# Substitutions in a minibinder against a J domain-containing protein

The target was a J domain-containing protein, possibly a single domain of it. Its binding site spanned helices, strands and loops, mixing hydrophobic side chains with polar and charged groups.

Target sequence: MLNPLIDEIFELILTKQVWQVHTLAAELTNRSAMTTLDKSPERDLFKRNFLIMNALYQLQAQLRPQSLLISALHIELLEKGDNSLVTTSENLRDYYLDWHNYDTSEEQIDELLNSFWRQFKTTSPQQALNENEFKALALEWKLPENFTLKNVQKRWRQLALQVHPDKPNGCEVEFKKIQTQYEQLKVAAR

Starting 90-residue minibinder: MKKRLIKLMKKALRLFKKHSGKLSEKERKRVARFLRFLIKEAKDAGNNAKVIIALAMFVFLVVMNYIAPYGPNKEVDDGLEELEKAVMAI

The predicted pose of the binder on its target:
């Protein structure tokens, strides 16, 4: 997969300078090579770091036999003839070279951030629904005792398919009701 | 491996709290809560190495992002390096 930053990062590491991931990010921004990638500061931070680390590990392979040291606090292209040992983490390298982790991590980060902000935007399930109302809702959704998030998601998909407004017998009011119930159950899921 | 990564993530949170004096109180509290959340998600992730690695590096990035702009900090850098090395050893 093509990394849009790789040539700019290559030019930066050619300078005789020790970089850190955050100093590379700042210089790429100063050169207008990198813009804000997401409105969420946390998602933007993840995406920026992934693109930079992906480019660095690609360059490390491309620049052999010249050695590129890579850690988040120490990025340095060693001079020709420098035979210093360069240690590379196979697991971290494999993580950043796999573009699936960029795509999947965007979805996983969205889930993490939604879960995080839900804690501050939603009344506690016990406070939003009393205990009896909550038990009745869980029974109506046919959820097992001590249900998990996966249990709730599976039931959500089943119920949504039945009442989706795009279906011939769909009902927008019922669909929105089920969406509200889904959010209440997700907060309580184990 | 997971137990050590969790320990180092918690250390990174402690270092953030110790060295975040340049941040506003509101910002410091928000970031600390987010770091605690990431650590909890890592504890709850079972043995999924990819998820644990991602969460550990996210803790690393958050601490670095909010501390590094205020100048070098050897204690924070050493803690973050230890965390990164532990991830690299997986």
């Amino acid at each position: 997969m093509l990394n849009p930053l790789i040539d700019e990062i290559f030019e930066l590491i050619l300078t005789k300078q020790v970089w850190q991931v955050h100093t590379l990010a700042a210089e790429l921004t100063n050169r207008s090579a990198m813009t804000t990638l997401d409105k969420s500061p946390e998602r933007d931070l993840f995406k920026r770091n992934f693109l930079i680390m992906n480019a660095l590990y690609q360059l490390q392979a491309q620049l052999r036999p010249q050695s590129l040291l890579i850690s988040a606090l120490h990025i340095e292209l060693l001079e020709k003839g420098d035979n210093s040992l360069v240690t590379t983490s196979e697991n971290l390298r494999d993580y950043y070279l796999d573009w699936h982790n960029y795509d999947t991590s965007e979805e996983q980060i969205d889930e993490l951030l939604n879960s995080f902000w839900r804690q501050f935007k939603t009344t506690s399930p016990q406070q939003a629904l009393n205990e009896n109302e909550f038990k009745a809702l869980a029974l109506e959704w046919k959820l097992p005792e001590n249900f998990t998030l996966k249990n709730v998601q599976k039931r959500w998909r089943q119920l949504a398919l039945q009442v989706h407004p795009d279906k011939p017998n769909g009902c927008e009011v019922e669909f929105k009701k089920i969406q509200t119930q889904y959010e209440q159950l997700k907060v309580a899921a184990r | 491996m997971k137990k050590r990564l969790i320990k180092l993530m918690k250390k990174a949170l402690r270092l953030f709290k110790k060295h975040s004096g340049k941040l506003s109180e509101k910002e410091r509290k928000r970031v600390a809560r987010f770091l605690r959340f990431l650590i909890k998600e890592a504890k709850d992730a079972g043995n999924n190495a990819k998820v644990i690695i991602a969460l550990a590096m996210f803790v690393f990035l958050v601490v670095m992002n909010y501390i590094a702009p205020y100048g070098p900090n050897k204690e924070v850098d050493d803690g973050l390096e230890e965390l990164e090395k532990a991830v690299m050893a997986i």

Each step made one or more substitutions in the running best, initially this starting design. The structures and binding effects described here, however plausible, were computed rather than measured.

## Step 1: I90->Y

With I90->Y introduced, the predicted verdict for binding was no change. The binder's terminal loop residue made a backbone hydrogen bond to target N91 in both versions, an interaction that apparently did not depend on the side chain. I90 stayed.

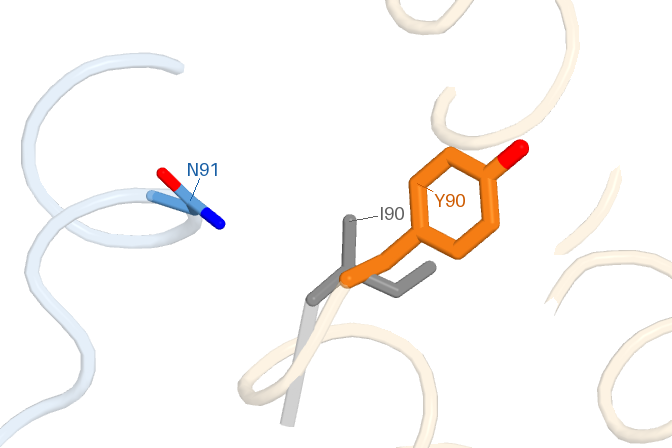
I90->Y beside target N91, with the old side chain gray, the new one orange and the target residue blue. Throughout, dashed lines are the polar contacts of just the one model drawn; the description keeps to bonds found in a majority of the models.

## Step 2: E84->Q

For the E84->Q variant, predicted binding deteriorated. On binder helix 4, E84 had rested against target S71 and hydrogen-bonded to the backbone of target A72. The variant could not be placed reliably and was dropped. Glutamine is similar in size but neutral, suggesting that the carboxylate mattered.

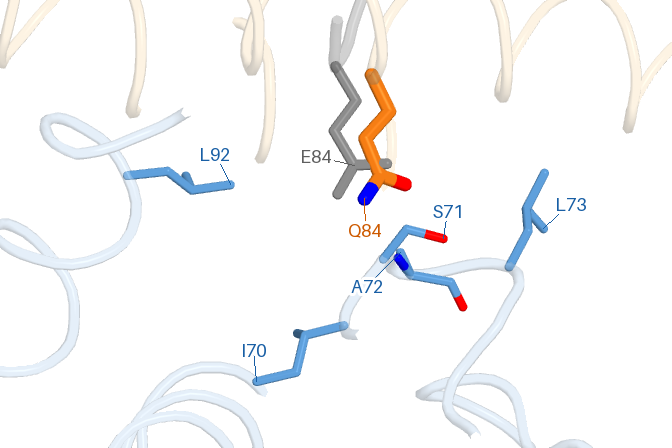
E84->Q with target S71, A72 and L73.

## Step 3: K50->H

Modelled binding after K50->H was on par with that of the running best. On binder helix 3, lysine only grazed target Y95, D98 and N101, and histidine grazed Y95 and N101. Little seemed to be at stake, and K50 remained.

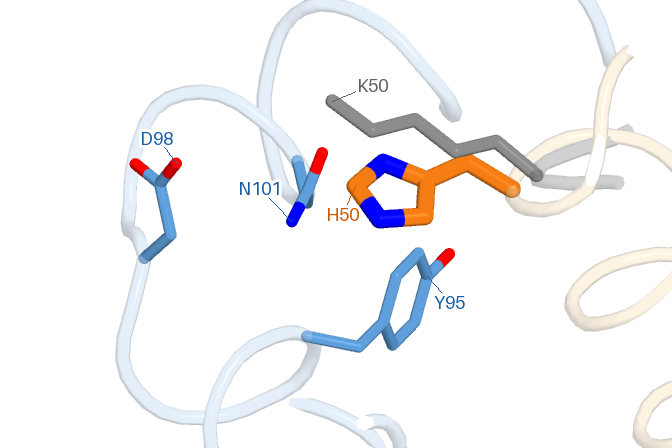
K50->H near target Y95, D98 and N101.

## Step 4: M64->F

M64->F left predicted binding as it was. The helix 3 methionine lay against target V21 and H22, whereas phenylalanine met Q20, H22 and L73. The ring exchanged neighbours without evident benefit and was not adopted.

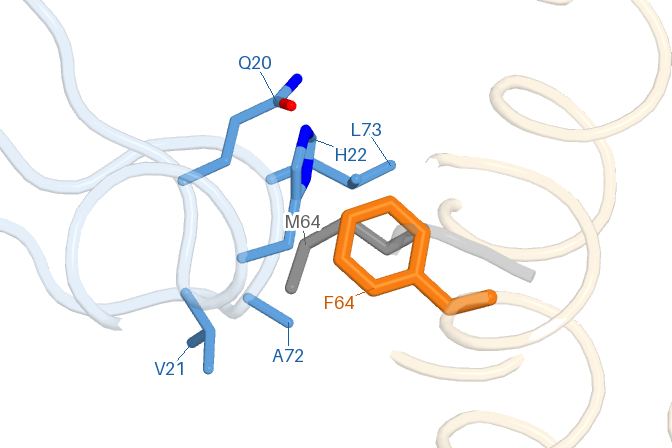
M64->F among target Q20, V21, H22 and L73.

## Step 5: M57->S

In this binder, M57->S did not appreciably alter computed binding. Methionine on helix 3 had leaned on target L92; the small serine only brushed L92 and Y96, and the binder shifted. Methionine's packing therefore seemed to contribute little, though M57 stayed.

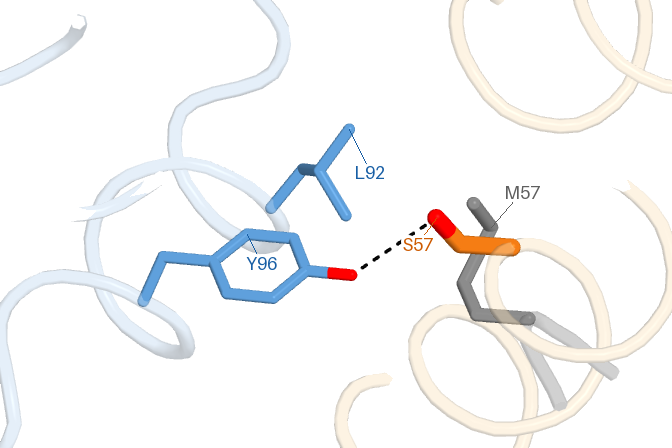
M57->S beside target L92 and Y96.

## Step 6: R30->E

When R30->E was introduced, the prediction was impaired binding. R30, on binder helix 2, had formed a salt bridge with target E42. The variant had no dependable placement and was discarded, with repulsion between the two negative charges a plausible cause.

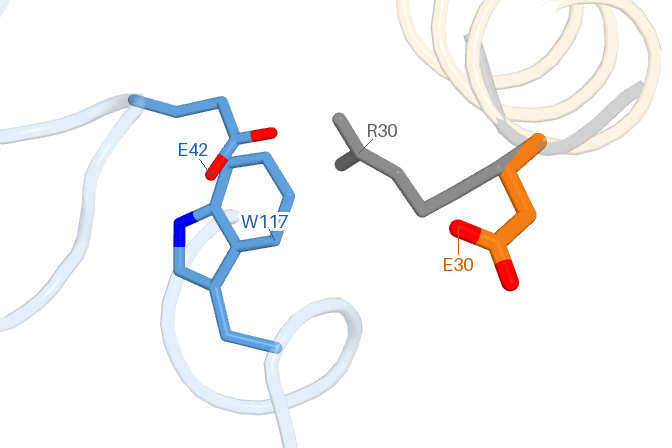
R30->E with target E42 and W117.

## Step 7: L55->F

For the L55->F variant, binding was expected to persist unchanged. On helix 3, the larger ring turned a glancing contact with target L112 into packing. The binder also moved, and its I53 met target Y95. The extra contact brought no clear advantage, so L55 remained.

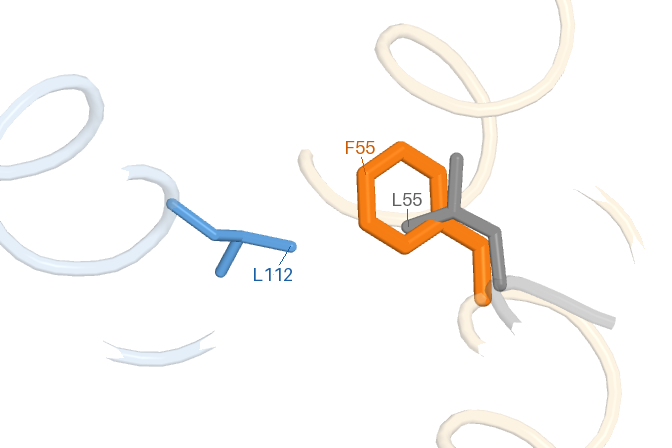
L55->F next to target L112.

## Step 8: R30->P

Predicted binding after R30->P roughly matched the running best. Proline gave up the salt bridge to target E42 and found no lasting contact. The bridge thus appeared dispensable, which pointed to repulsion as glutamate's problem in step 6. R30 was retained.

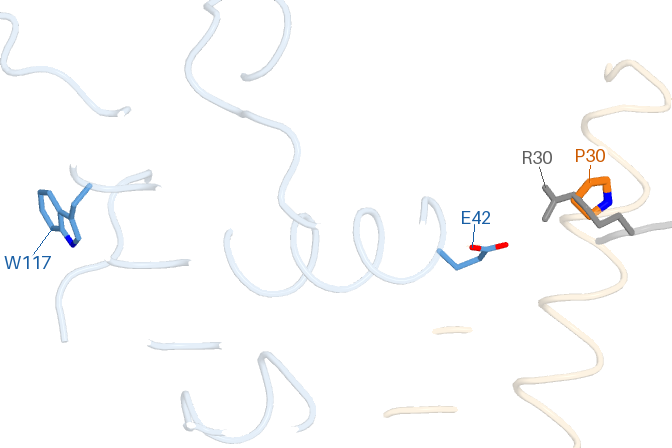
R30->P with target E42 and W117.

## Step 9: E84->A and I90->Q

What E84->A and I90->Q did to computed binding was weaken it greatly. The original residues had hydrogen-bonded to target A72 and N91 respectively, while the rejected variant had no trustworthy bound structure. Losing the carboxylate was a reasonable suspect after step 2, but the two effects were not separated.

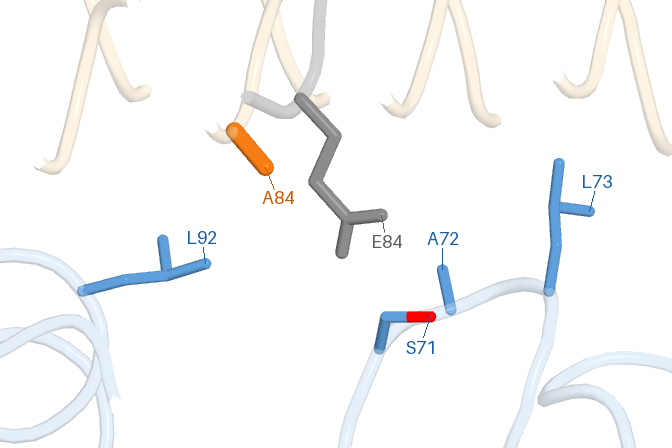
E84->A, with the variant laid onto the earlier design's pose, near target S71, A72 and L73.

## Step 10: F34->L and M88->L

In this binder, F34->L with M88->L reduced predicted binding. F34 on helix 2 had contacted target E42, L113 and F116. M88 on helix 4 had touched target S89 and L92, with a backbone hydrogen bond to S89. Leucine might have lacked the reach for either role, but uncertain placement left that open. Neither substitution was kept.

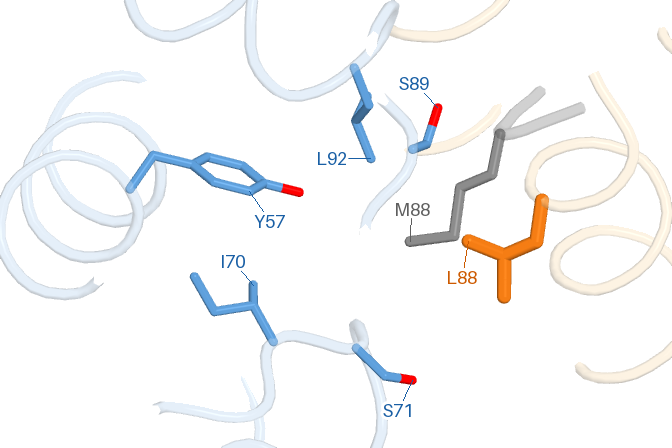
M88->L among target S71, S89 and L92.

## Step 11: L61->V

With L61->V introduced, the computed verdict for binding was improvement. On helix 3, leucine had contacted target N49, while valine met both L45 and N49. Its compact, branched side chain perhaps fitted this target helix more closely. The variant became the running best.

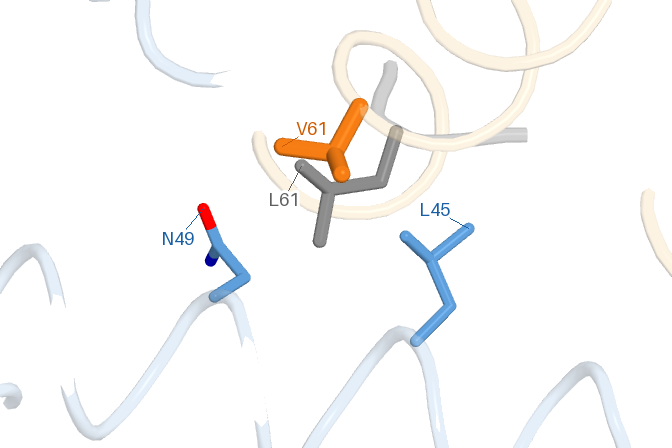
L61->V against target L45 and N49.

## Step 12: F34->K and F58->V

For the variant with F34->K and F58->V, predicted binding deteriorated sharply. Binder F34 had rested on target E42, and F58, on helix 3, on target L45 and F46. No reliable complex emerged, and the pair was dropped. Removing both rings probably cost hydrophobic packing, although neither could be blamed alone.

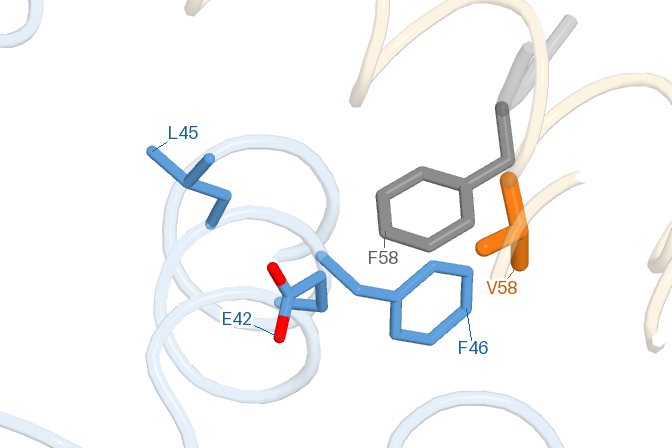
F58->V near target E42, L45 and F46.

## Step 13: E84->L

Modelled binding after E84->L was worse than that of the running best. Leucine touched target A72 but lost the hydrogen bond to its backbone and the contact with target S71. Nonpolar packing apparently could not replace the carboxylate, so E84 stayed.

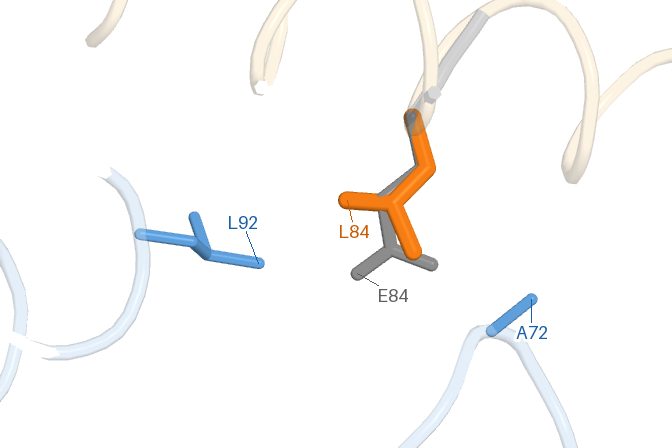
E84->L, with the old binder laid onto the new pose, near target A72 and L92.

## Step 14: V61->D and A68->Y

Together, V61->D and A68->Y weakened predicted binding. Both sat on helix 3. Aspartate hydrogen-bonded to target N49 but lost valine's contact with L45, while tyrosine kept alanine's contact with target H22 and added L73. Binder I53 also reached target Y95, and binder E84 hydrogen-bonded to target S71. Burying a charge at position 61 may have outweighed these gains, though the bulky tyrosine could not be excluded. Both were set aside.

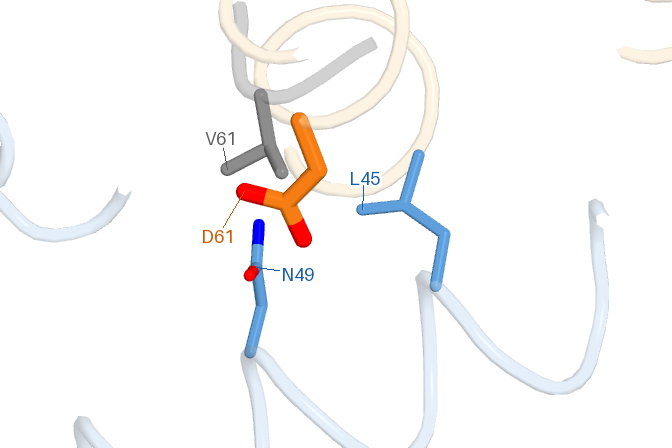
V61->D beside target L45 and N49.

## Step 15: M57->H

In this binder, M57->H greatly boosted predicted binding. Where methionine had contacted target L92, histidine nestled among M53, L92 and Y96 and hydrogen-bonded to Y96. Its ring offered both packing surface and polar nitrogens, a combination that methionine and serine lacked and that plausibly explained the gain. H57 joined V61 in the running best.

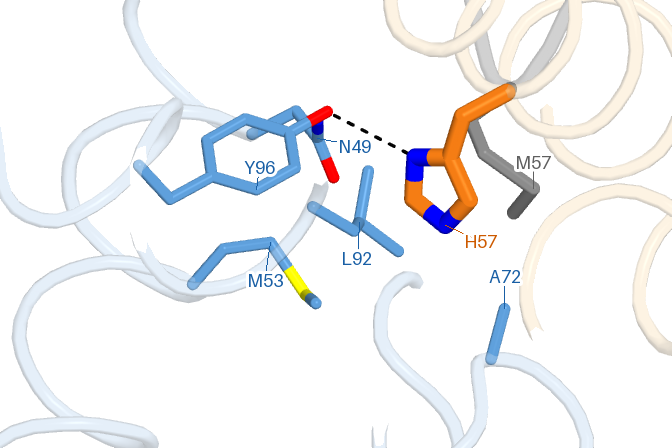
M57->H among target N49, M53, L92 and Y96.

## Step 16: E84->D and I90->A

When E84->D and I90->A were introduced, the prediction was improved binding. The shorter aspartate kept the hydrogen bond to the target's A72 backbone and added others to S71 and the L73 backbone. Position 90 by then only skimmed the target, with either side chain.

Elsewhere, binder R30 and M88 gained packing against target E42 and S71 respectively, and binder M64 left target L73. Hydroxyl and backbone NH groups suit a carboxylate, making D84 the likelier contributor, but it was not tested alone. Both substitutions were carried forward.

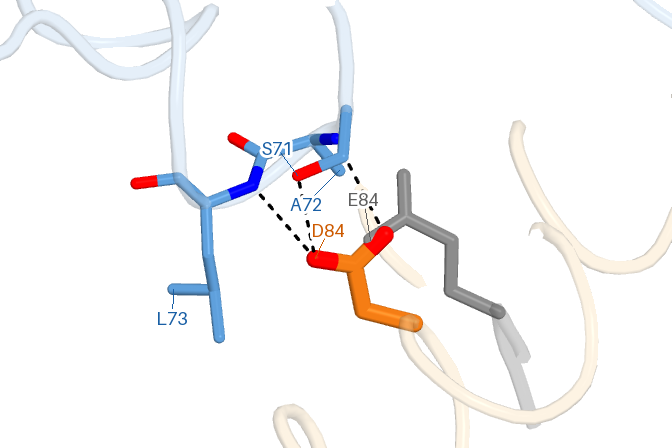
E84->D with target S71, A72 and L73.

## Step 17: F60->M and L80->M

For the variant with F60->M and L80->M, computed binding improved. Position 60 on helix 3 lay against target A72 and L73 before and after. On helix 4, M80 brushed target L73, where leucine had made no stable contact.

Binder H57 switched its hydrogen bond from target Y96 to N49 and reached A72, while binder V61 gained target V21. Binder A68 and E81 lost target H22 and L73 respectively. The flexible methionines may have let the interface resettle, though their shares were unresolved. Both entered the running best.

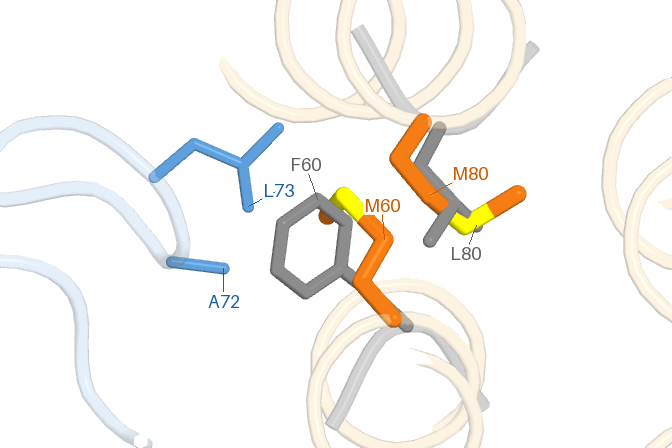
F60->M and L80->M near target A72 and L73.

## Step 18: M60->V

Predicted binding after M60->V was level with that of the running best. Valine preserved the contacts with target A72 and L73, while binder A54 gained target Y96 and binder D84 gained packing against target A72. Methionine did not seem uniquely suited here, but it stayed.

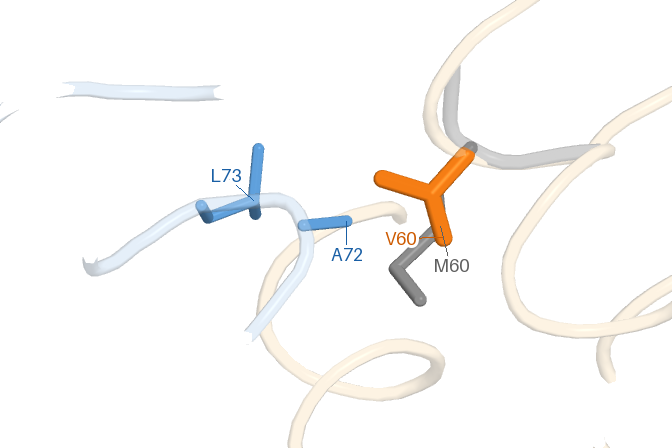
M60->V beside target A72 and L73.

## The overall best design

The design from step 17 ranked best, with predicted binding far better than the start and a confidently modelled interface. It carried M57->H, F60->M, L61->V, L80->M, E84->D and I90->A.

Final sequence: MKKRLIKLMKKALRLFKKHSGKLSEKERKRVARFLRFLIKEAKDAGNNAKVIIALAHFVMVVVMNYIAPYGPNKEVDDGMEELDKAVMAA

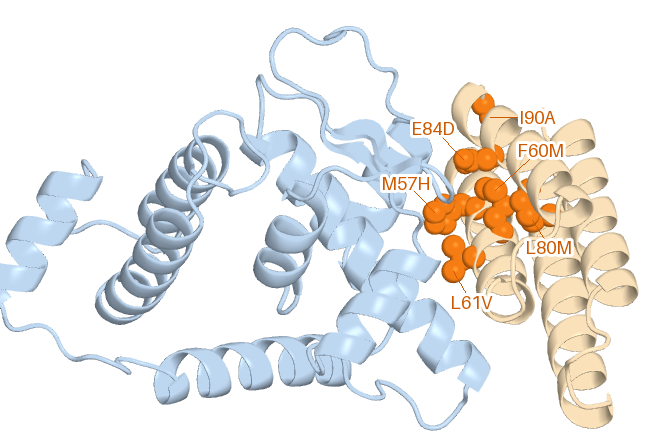
The final complex, with the target pale blue, the binder pale orange and side chains that differ from the start as orange spheres.

## What this target wants from a binder

The predictions favored an interface carried by binder helix 3 and supported by helix 4. The clearest preferences were histidine at position 57, combining a hydrogen bond with packing among target M53, L92 and Y96, and compact valine at 61, beside target N49. Position 84 favored a carboxylate facing target S71 to L73, with aspartate in the best design. At 60, methionine and valine served similarly against target A72 and L73.

The predictions disfavored glutamine or leucine at binder position 84, and a negative charge at 30 opposite target E42. Paired substitutions gave less certain grounds for preserving binder F34, F58 and M88, and for avoiding aspartate at 61 with tyrosine at 68. The single substitutions tried at 50, 55, 64 and 90 made little predicted difference, suggesting that added bulk mattered less than matching each side chain to its neighbours.